Interviewer: We start with a nanobody and its target, pyruvate kinase from Pasteurella, possibly just one domain of it.

The target sequence is MKKFDLEKALAGEPILTRDHQKGYVKFTIEENSKIKKLVGIVHNGCLTEVEEWLPSGDVLSDDITPNDIIGMWEEPPPTVTLTLPCPLKELEEGQKFWRITMNSDPLGIAWAKVDVGMSVFDKENVYHLALLEAGLAFKSEEDAQAWFDAMRDARR

The starting nanobody is QVQLVESGGGVVQAGGSLRLSCAASGSTSSIVLMAWYRQAPGNVRRLVAAIGIGLGTINYEDSVRGRFTISRDNAENTVSLQMNSLKPEDTAIYYCNVVLFEDLLTGEGGSWGQGTQVTVSS

In silico complex, binder last:
Amino acid sequence: MKKFDLEKALAGEPILTRDHQKGYVKFTIEENSKIKKLVGIVHNGCLTEVEEWLPSGDVLSDDITPNDIIGMWEEPPPTVTLTLPCPLKELEEGQKFWRITMNSDPLGIAWAKVDVGMSVFDKENVYHLALLEAGLAFKSEEDAQAWFDAMRDARR
Amino acid sequence: QVQLVESGGGVVQAGGSLRLSCAASGSTSSIVLMAWYRQAPGNVRRLVAAIGIGLGTINYEDSVRGRFTISRDNAENTVSLQMNSLKPEDTAIYYCNVVLFEDLLTGEGGSWGQGTQVTVSS
């Protein structure tokens, strides 16, 4: 979180409120060549609110408010939203399940193979248990393939 | 990389109890599952109990169900095995094991401790 910098805020850089909302200081109110107030906006979800701050970034001199400026806004990393079939949350001994694995070539001569395959659940096999725990066990080949395809393609 | 240190083994009379502990250190954020195995003389190493990190699934070998309890402390990356109502058949070297997420991708690996001896006298 970048510290509040009034000069940068007045230059148009966005600020961060205590409620973790984005805002902008638009102009100042001055008296006798002194900044008395900052005036701007805060984006609270779907709504844009007009706000006033003291030059410190506080809304009130003696109280904490949700719209207090606590720093400069930093754009979060871009994200994607995926809709995928849920992995299995339980397996019984002898139940078929599908999984994603990547096999390495110990000699390093060939590309590692990523594969969607079927296994029969063995409760004494810790790799089967670990696949279930990691969300990498699926009820069908189609579900496993959907997850593999999504991970391969998610940067698009 | 993960290093494992087991403790708590020893000699105990049949019907007694022991508590094994295994502390994981190093790159522990990728641990998906922690487990205890045992190996009796002349036998292969077999799973005793396992506990998952994500869903928290717990599994026991049938012969220890109801007598042994596996548990973990997330803050300390420690897995414990409370062993009650011990029998001479429980005599074995007990090994701590962890499975990392990257082990699932390669289909190989896992980290093992050095083992701790449990001896149950009749």

How does it sit?

Designer: It lies against the target's helix from Val126 to Ala134. Numbering runs sequentially along each chain, without an antibody scheme. The binder's Val32 and Leu33 in CDR1, and Val99, Phe101 and Leu104 in CDR3, cover a largely hydrophobic surface. CDR2 hydrogen-bonds to the target's Glu133, and framework Asp62 forms a salt bridge with the target's Lys123. All structures and outcomes here are computed predictions, plausible but untested by experiment.

Interviewer: What does T106Y/E108T do in CDR3?

Designer: It ranks about the same as the parent sequence, meaning the best design so far, and is not kept. Tyr106 rests on the target's Met102, which threonine only grazed, and Thr108 makes a backbone hydrogen bond to the target's Tyr127. These added contacts bring no net gain.

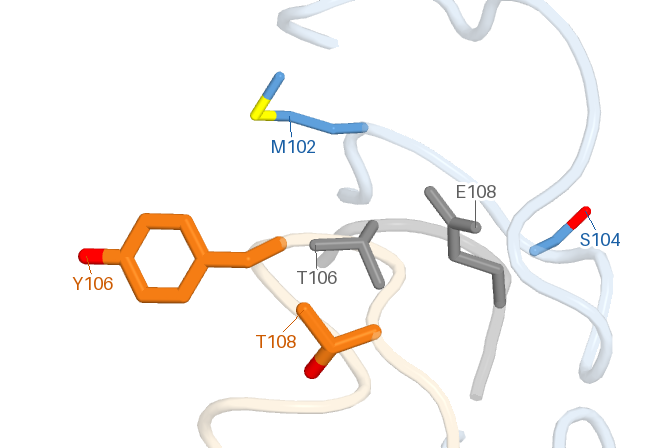
T106Y/E108T is shown near the target's Met102 and Ser104, with old side chains gray, new ones orange and target residues blue. Here and below, any dashes link polar atoms that lie close in one sampled model; the description keeps to bonds found in a majority of the models.

Interviewer: And G52L/L104T/E108W, across CDR2 and CDR3?

Designer: That ranks far worse, and the model cannot place it reliably. Threonine shortens a leucine that covered the target's Ala130 and Leu131, while Leu52 and Trp108 add bulk where contact was minimal. Lost packing or crowding could each be responsible.

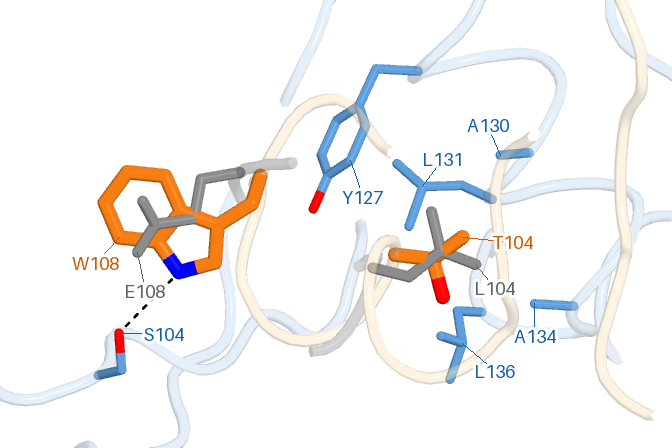
L104T and E108W are shown with the target's Tyr127, Ala130 and Leu131.

Interviewer: How does L33Q/N97R/F101H fare?

Designer: It is a much poorer predicted binder, with no dependable position on the target. Leu33 lay against the target's Val126, Leu129 and Ala130, and Phe101 against its Ala134 and Leu136. Polar replacements probably suit those greasy patches badly, though Arg97 also brings a charge near the target's Val126.

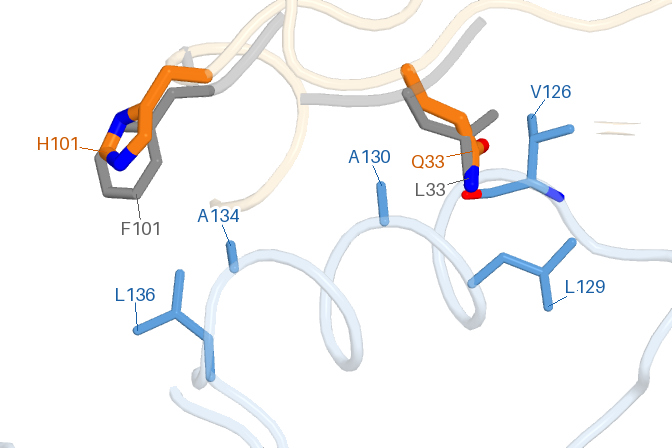
L33Q and F101H appear beside the target's Val126, Leu129, Ala130, Ala134 and Leu136.

Interviewer: What about G52I/T57S/L105K?

Designer: This design also ranks far worse, and its placement is uncertain. Ile52 adds a branched side chain near the target's Glu133, Ser57 trims a threonine that hydrogen-bonded to that glutamate, and Lys105 puts a charge near the target's Met102. Both designs replacing Gly52 fare badly, hinting at limited room, but neither isolates it.

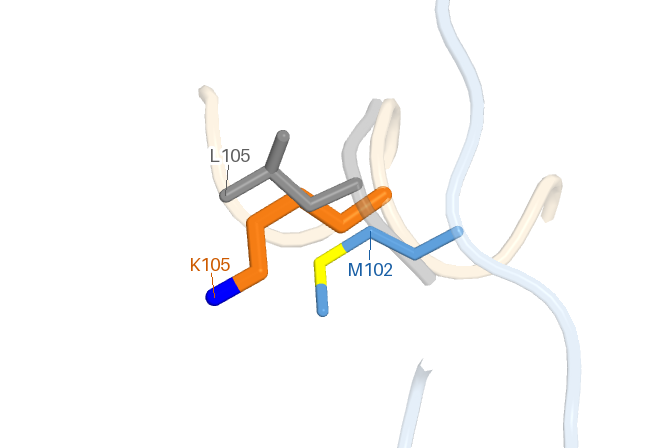
L105K is shown near the target's Met102.

Interviewer: Take L104F/G109K, both in CDR3.

Designer: It ranks worse. Phe104 retains leucine's contacts with the target's Ala130 and Leu131 and reaches its Tyr127 and Leu136 too. Lys109 preserves glycine's backbone hydrogen bond to that tyrosine, and the binder's Ile53 gains one to the target's Glu133. The contacts do not explain the decline.

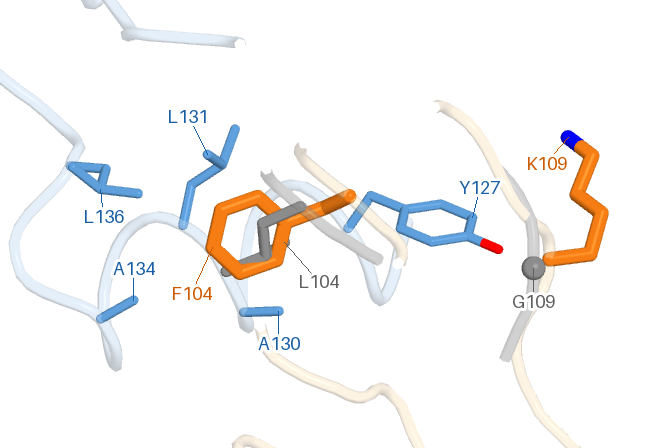
L104F/G109K is shown with the target's Tyr127, Ala130, Leu131 and Leu136.

Interviewer: What happens with A50E alone, in CDR2?

Designer: The result is a poorer predicted binder whose position is left unresolved. Ala50 only brushed the target's Leu129. A longer, charged side chain may be hard to fit beside that hydrophobic residue.

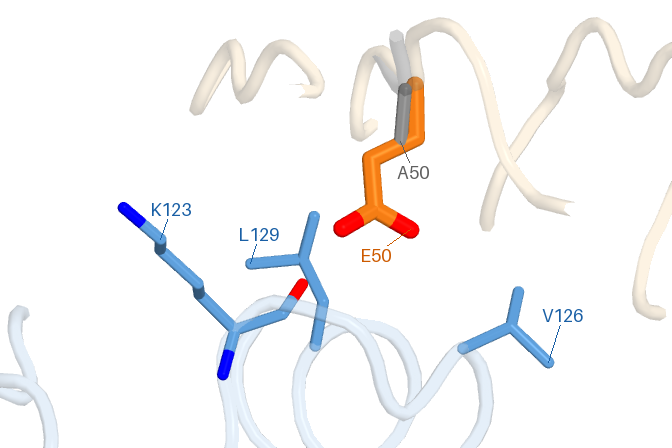
A50E appears with the target's Lys123, Val126 and Leu129.

Interviewer: And T57L, in the same loop?

Designer: It ranks better and becomes the parent sequence. Position 57 gives up its side-chain hydrogen bond to the target's Glu133 but keeps the backbone one, and leucine now lies against the target's Leu129 and Leu132. Covering those leucines is probably worth more than the hydroxyl's bond. Elsewhere, the binder's Ile53 and Leu104 gain backbone hydrogen bonds to the target's Glu133 and Arg99 respectively, while its Leu55 and Phe101 lose some packing.

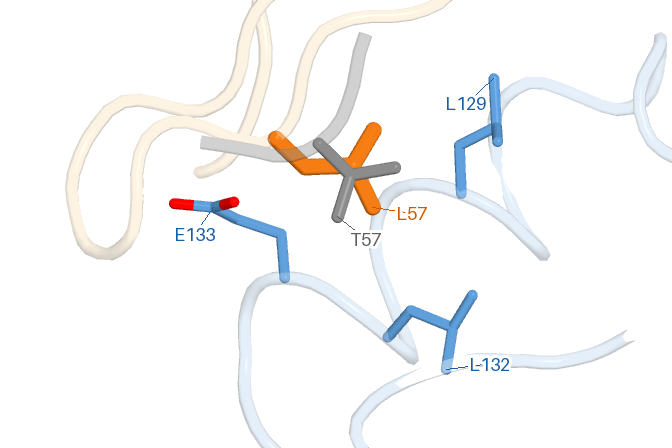
T57L is shown with the target's Leu129, Leu132 and Glu133.

Interviewer: Where does L105F/G107Q in CDR3 leave things?

Designer: With a better predicted binder, so both substitutions carry forward. In the parent sequence, Leu105 touched the target's Ile100 and Met102. Phe105 touches its Ile100 and Leu136, keeping a backbone-to-backbone hydrogen bond with that methionine. Gln107 leans on the target's Arg99 and Tyr127, which glycine scarcely reached, although the binder's Leu104 loses its bond to the arginine. The larger side chains may fill this region better, but this design cannot divide the credit.

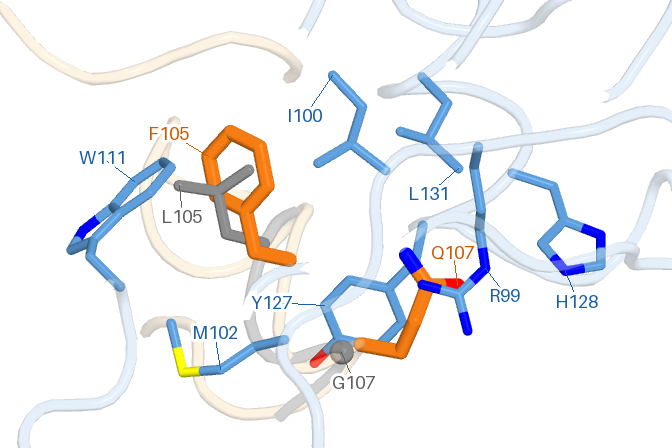
L105F/G107Q is shown among the target's Arg99, Ile100, Met102 and Tyr127.

Interviewer: What comes of D103Q/E108K/G110S?

Designer: The ranking is essentially unchanged, and the parent sequence stays. Gln103 rests against the target's Tyr127 as aspartate did, while positions 108 and 110 remain at the fringe of that ring. This edge of CDR3 seems fairly indifferent to charge.

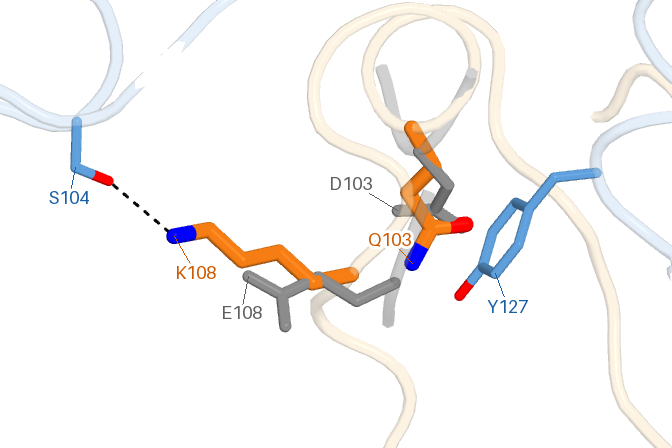
D103Q and E108K appear near the target's Ser104 and Tyr127.

Interviewer: And E108K/G110S without the change at 103?

Designer: Again it ranks level with the parent sequence and is not kept. Both positions just skim the target's Tyr127 before and after. Comparing the two designs suggests that aspartate and glutamine serve about equally at 103.

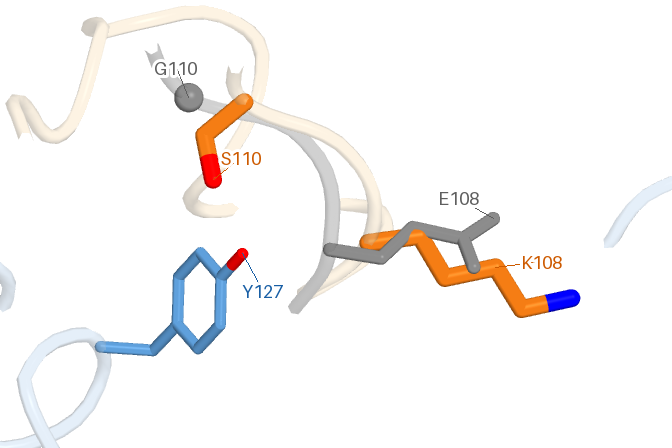
E108K/G110S is shown beside the target's Tyr127.

Interviewer: How about L55N/L100F/E102S, spanning CDR2 and CDR3?

Designer: This ranks better, and all three join the parent sequence. Asn55 keeps leucine's backbone hydrogen bond to the target's Glu133 and adds one from its side-chain amide to that residue's backbone. The binder's Leu57 now rests on the glutamate too. Positions 100 and 102 have no persistent target contact before or after. Asn55 offers the most visible explanation, but the other two could act through the shape or charge of CDR3.

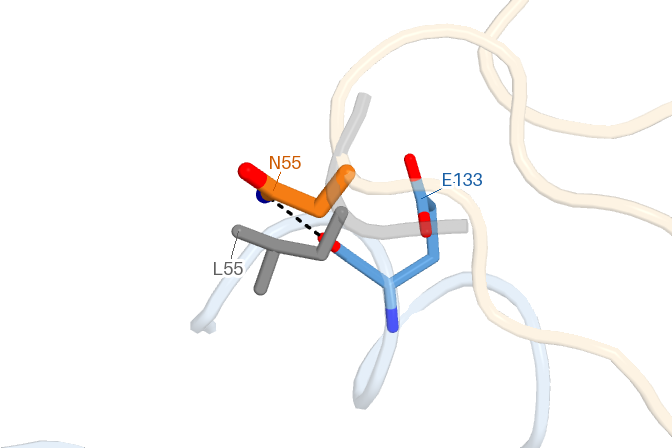
L55N is shown with the target's Glu133.

Interviewer: What does L57Y do?

Designer: It ranks about the same, so leucine stays. Tyrosine covers the same target residues, Leu129, Leu132 and Glu133, and keeps the backbone hydrogen bond. The binder's Phe105 also picks up contact with the target's Met102. Either side chain apparently offers enough nonpolar surface at 57.

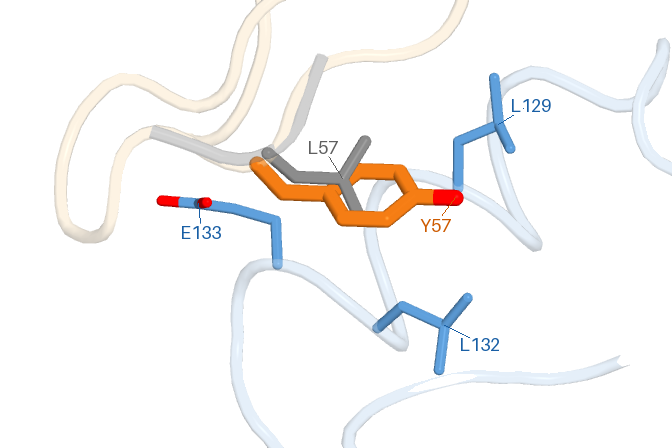
L57Y appears against the target's Leu129, Leu132 and Glu133.

Interviewer: And N97S, at the base of CDR3?

Designer: It makes no real difference to the ranking and is not adopted. Asparagine had only a glancing contact with the target's Val126, and serine has no lasting one, so that contact probably contributes little.

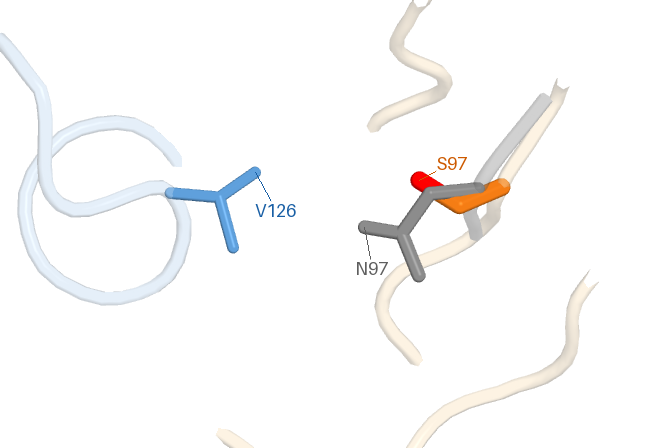
N97S is shown near the target's Val126.

Interviewer: What about V99M, nearby?

Designer: That is a poorer predicted binder. Methionine meets the target's Val126, Tyr127 and Ala130, just as valine did, but its neighbors change. The binder's Asp103, Phe105 and Thr106 lose contact with the target's Tyr127, Leu136 and Met102 respectively. New contacts from the binder's Tyr37 and Leu104 evidently do not compensate. The longer side chain may nudge CDR3 out of place.

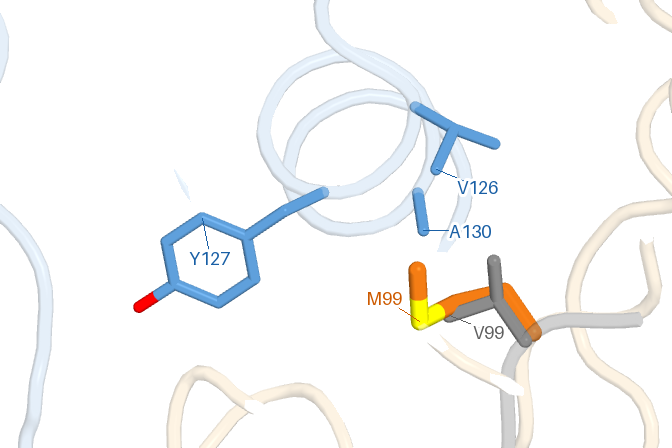
V99M is shown with the target's Val126, Tyr127 and Ala130.

Interviewer: Suppose Q107G restores the original glycine?

Designer: The design ranks much as the parent sequence does, and Gln107 stays. Packing against the target's Arg99 and Tyr127 fades, and the binder's Thr106 leaves the target's Met102, but the binder's Leu104 regains its backbone bond to the arginine. Glutamine looks dispensable here, which points to Phe105 as the likelier source of their earlier joint gain.

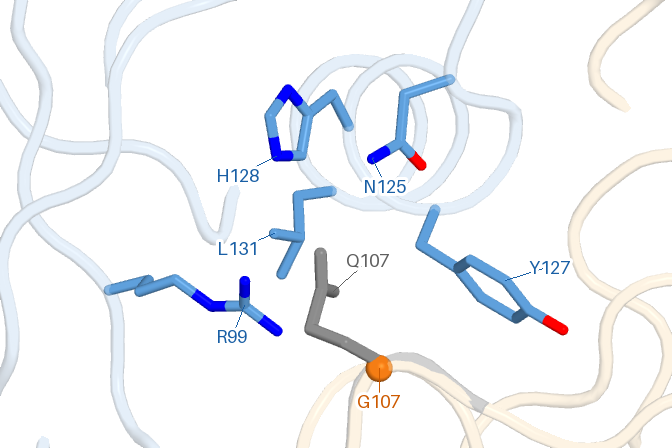
Q107G appears near the target's Arg99 and Tyr127.

Interviewer: How does A50L/N55G/L57Y fare, all in CDR2?

Designer: It ranks far worse. Leu50 presses on the target's Leu129, Gly55 loses asparagine's side-chain hydrogen bond, and Tyr57 misses the target's Leu132. In CDR1, Val32 loses the target's Ala130 and Glu133, and Leu33 loses its Leu129, though the binder's Phe105 gains a backbone bond to the target's Arg99. Since L57Y alone is neutral, suspicion falls on the other substitutions or the combination. Bulk at 50 may displace CDR1, which would fit the A50E result.

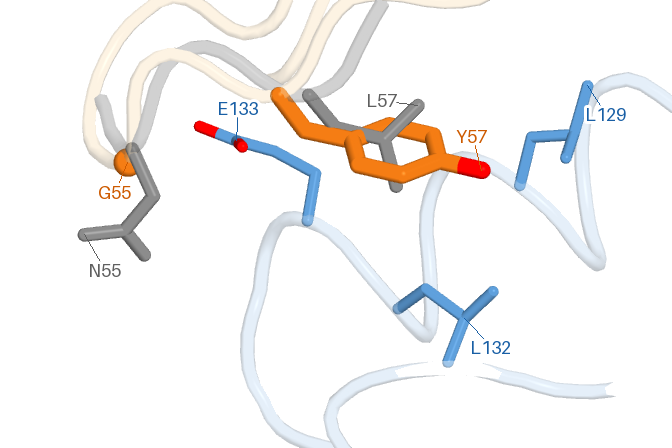
L57Y and N55G are shown with the target's Leu129, Leu132 and Glu133.

Interviewer: What is the effect of F105E?

Designer: A poorer predicted binder results. Glutamate touches the target's Met102, but the packing with its Ile100 and Leu136 disappears, along with the backbone-to-backbone hydrogen bond. The binder's Thr106 also loses contact with the methionine. A carboxylate is probably a poor substitute for a ring on this hydrophobic patch.

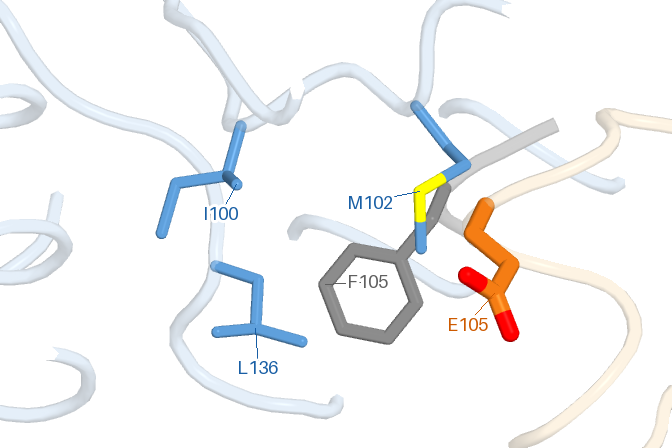
F105E is shown among the target's Ile100, Met102 and Leu136.

Interviewer: And L33V/F105S?

Designer: It ranks worse. Val33 keeps the target's Ala130 but trades its Leu129 for Glu133. Ser105 hardly reaches the target, losing phenylalanine's packing and backbone bond, and the binder's Val99 and Thr106 each lose a contact. Both substitutions remove nonpolar surface, so either could contribute.

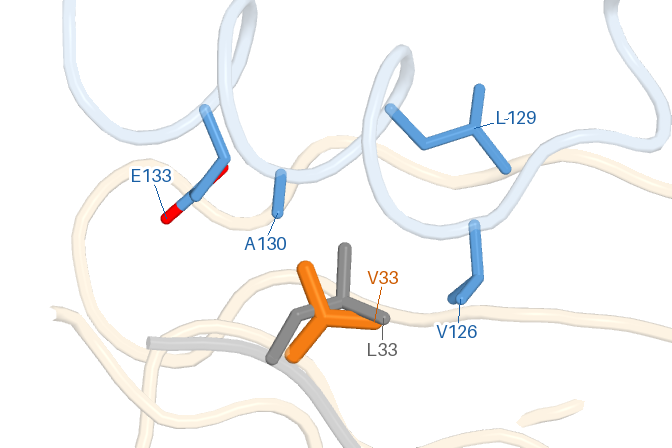
L33V appears with the target's Val126, Leu129, Ala130 and Glu133.

Interviewer: Which design is best overall?

Designer: The one carrying L55N/T57L/L100F/E102S/L105F/G107Q. It ranks far better than the start, and its interface is predicted with confidence.

Its sequence is QVQLVESGGGVVQAGGSLRLSCAASGSTSSIVLMAWYRQAPGNVRRLVAAIGIGNGLINYEDSVRGRFTISRDNAENTVSLQMNSLKPEDTAIYYCNVVFFSDLFTQEGGSWGQGTQVTVSS

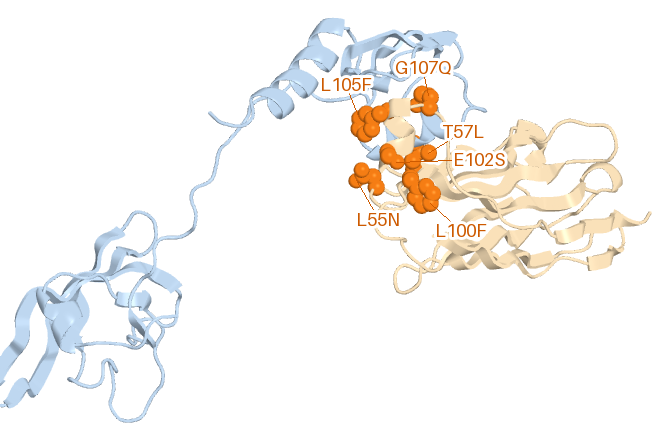
The final complex is shown with the target pale blue, the binder pale orange and side chains that differ from the start as orange spheres.

Interviewer: So what does this target want from a binder?

Designer: The predictions favor hydrophobic cover for its helix, with hydrogen bonds alongside. On the binder, that means leucine or tyrosine at 57 against the target's Leu129 and Leu132, a compact valine at 99, and a large nonpolar residue at 105, preferably phenylalanine, against the target's Ile100 and Leu136. Val32, Leu33, Phe101 and Leu104 complete the binder's hydrophobic face, though none is tested alone.

The favored polar contacts come from the CDR2 backbone, from 53 to 57, around the target's Glu133, probably helped by the binder's Asn55. Backbone bonds also link binder positions 105 and 109 to the target's Met102 and Tyr127. Framework Arg46 and Asp62 form salt bridges with the target's Glu124 and Lys123 respectively, although their value is untested.

Binder positions 103, 106 to 108 and 110 appear tolerant, with little to gain from the changes tried. The predictions argue against charged or small polar residues at 105, a longer side chain at 99 and, less certainly, bulk at 50 and 52 or polar replacements on the hydrophobic face.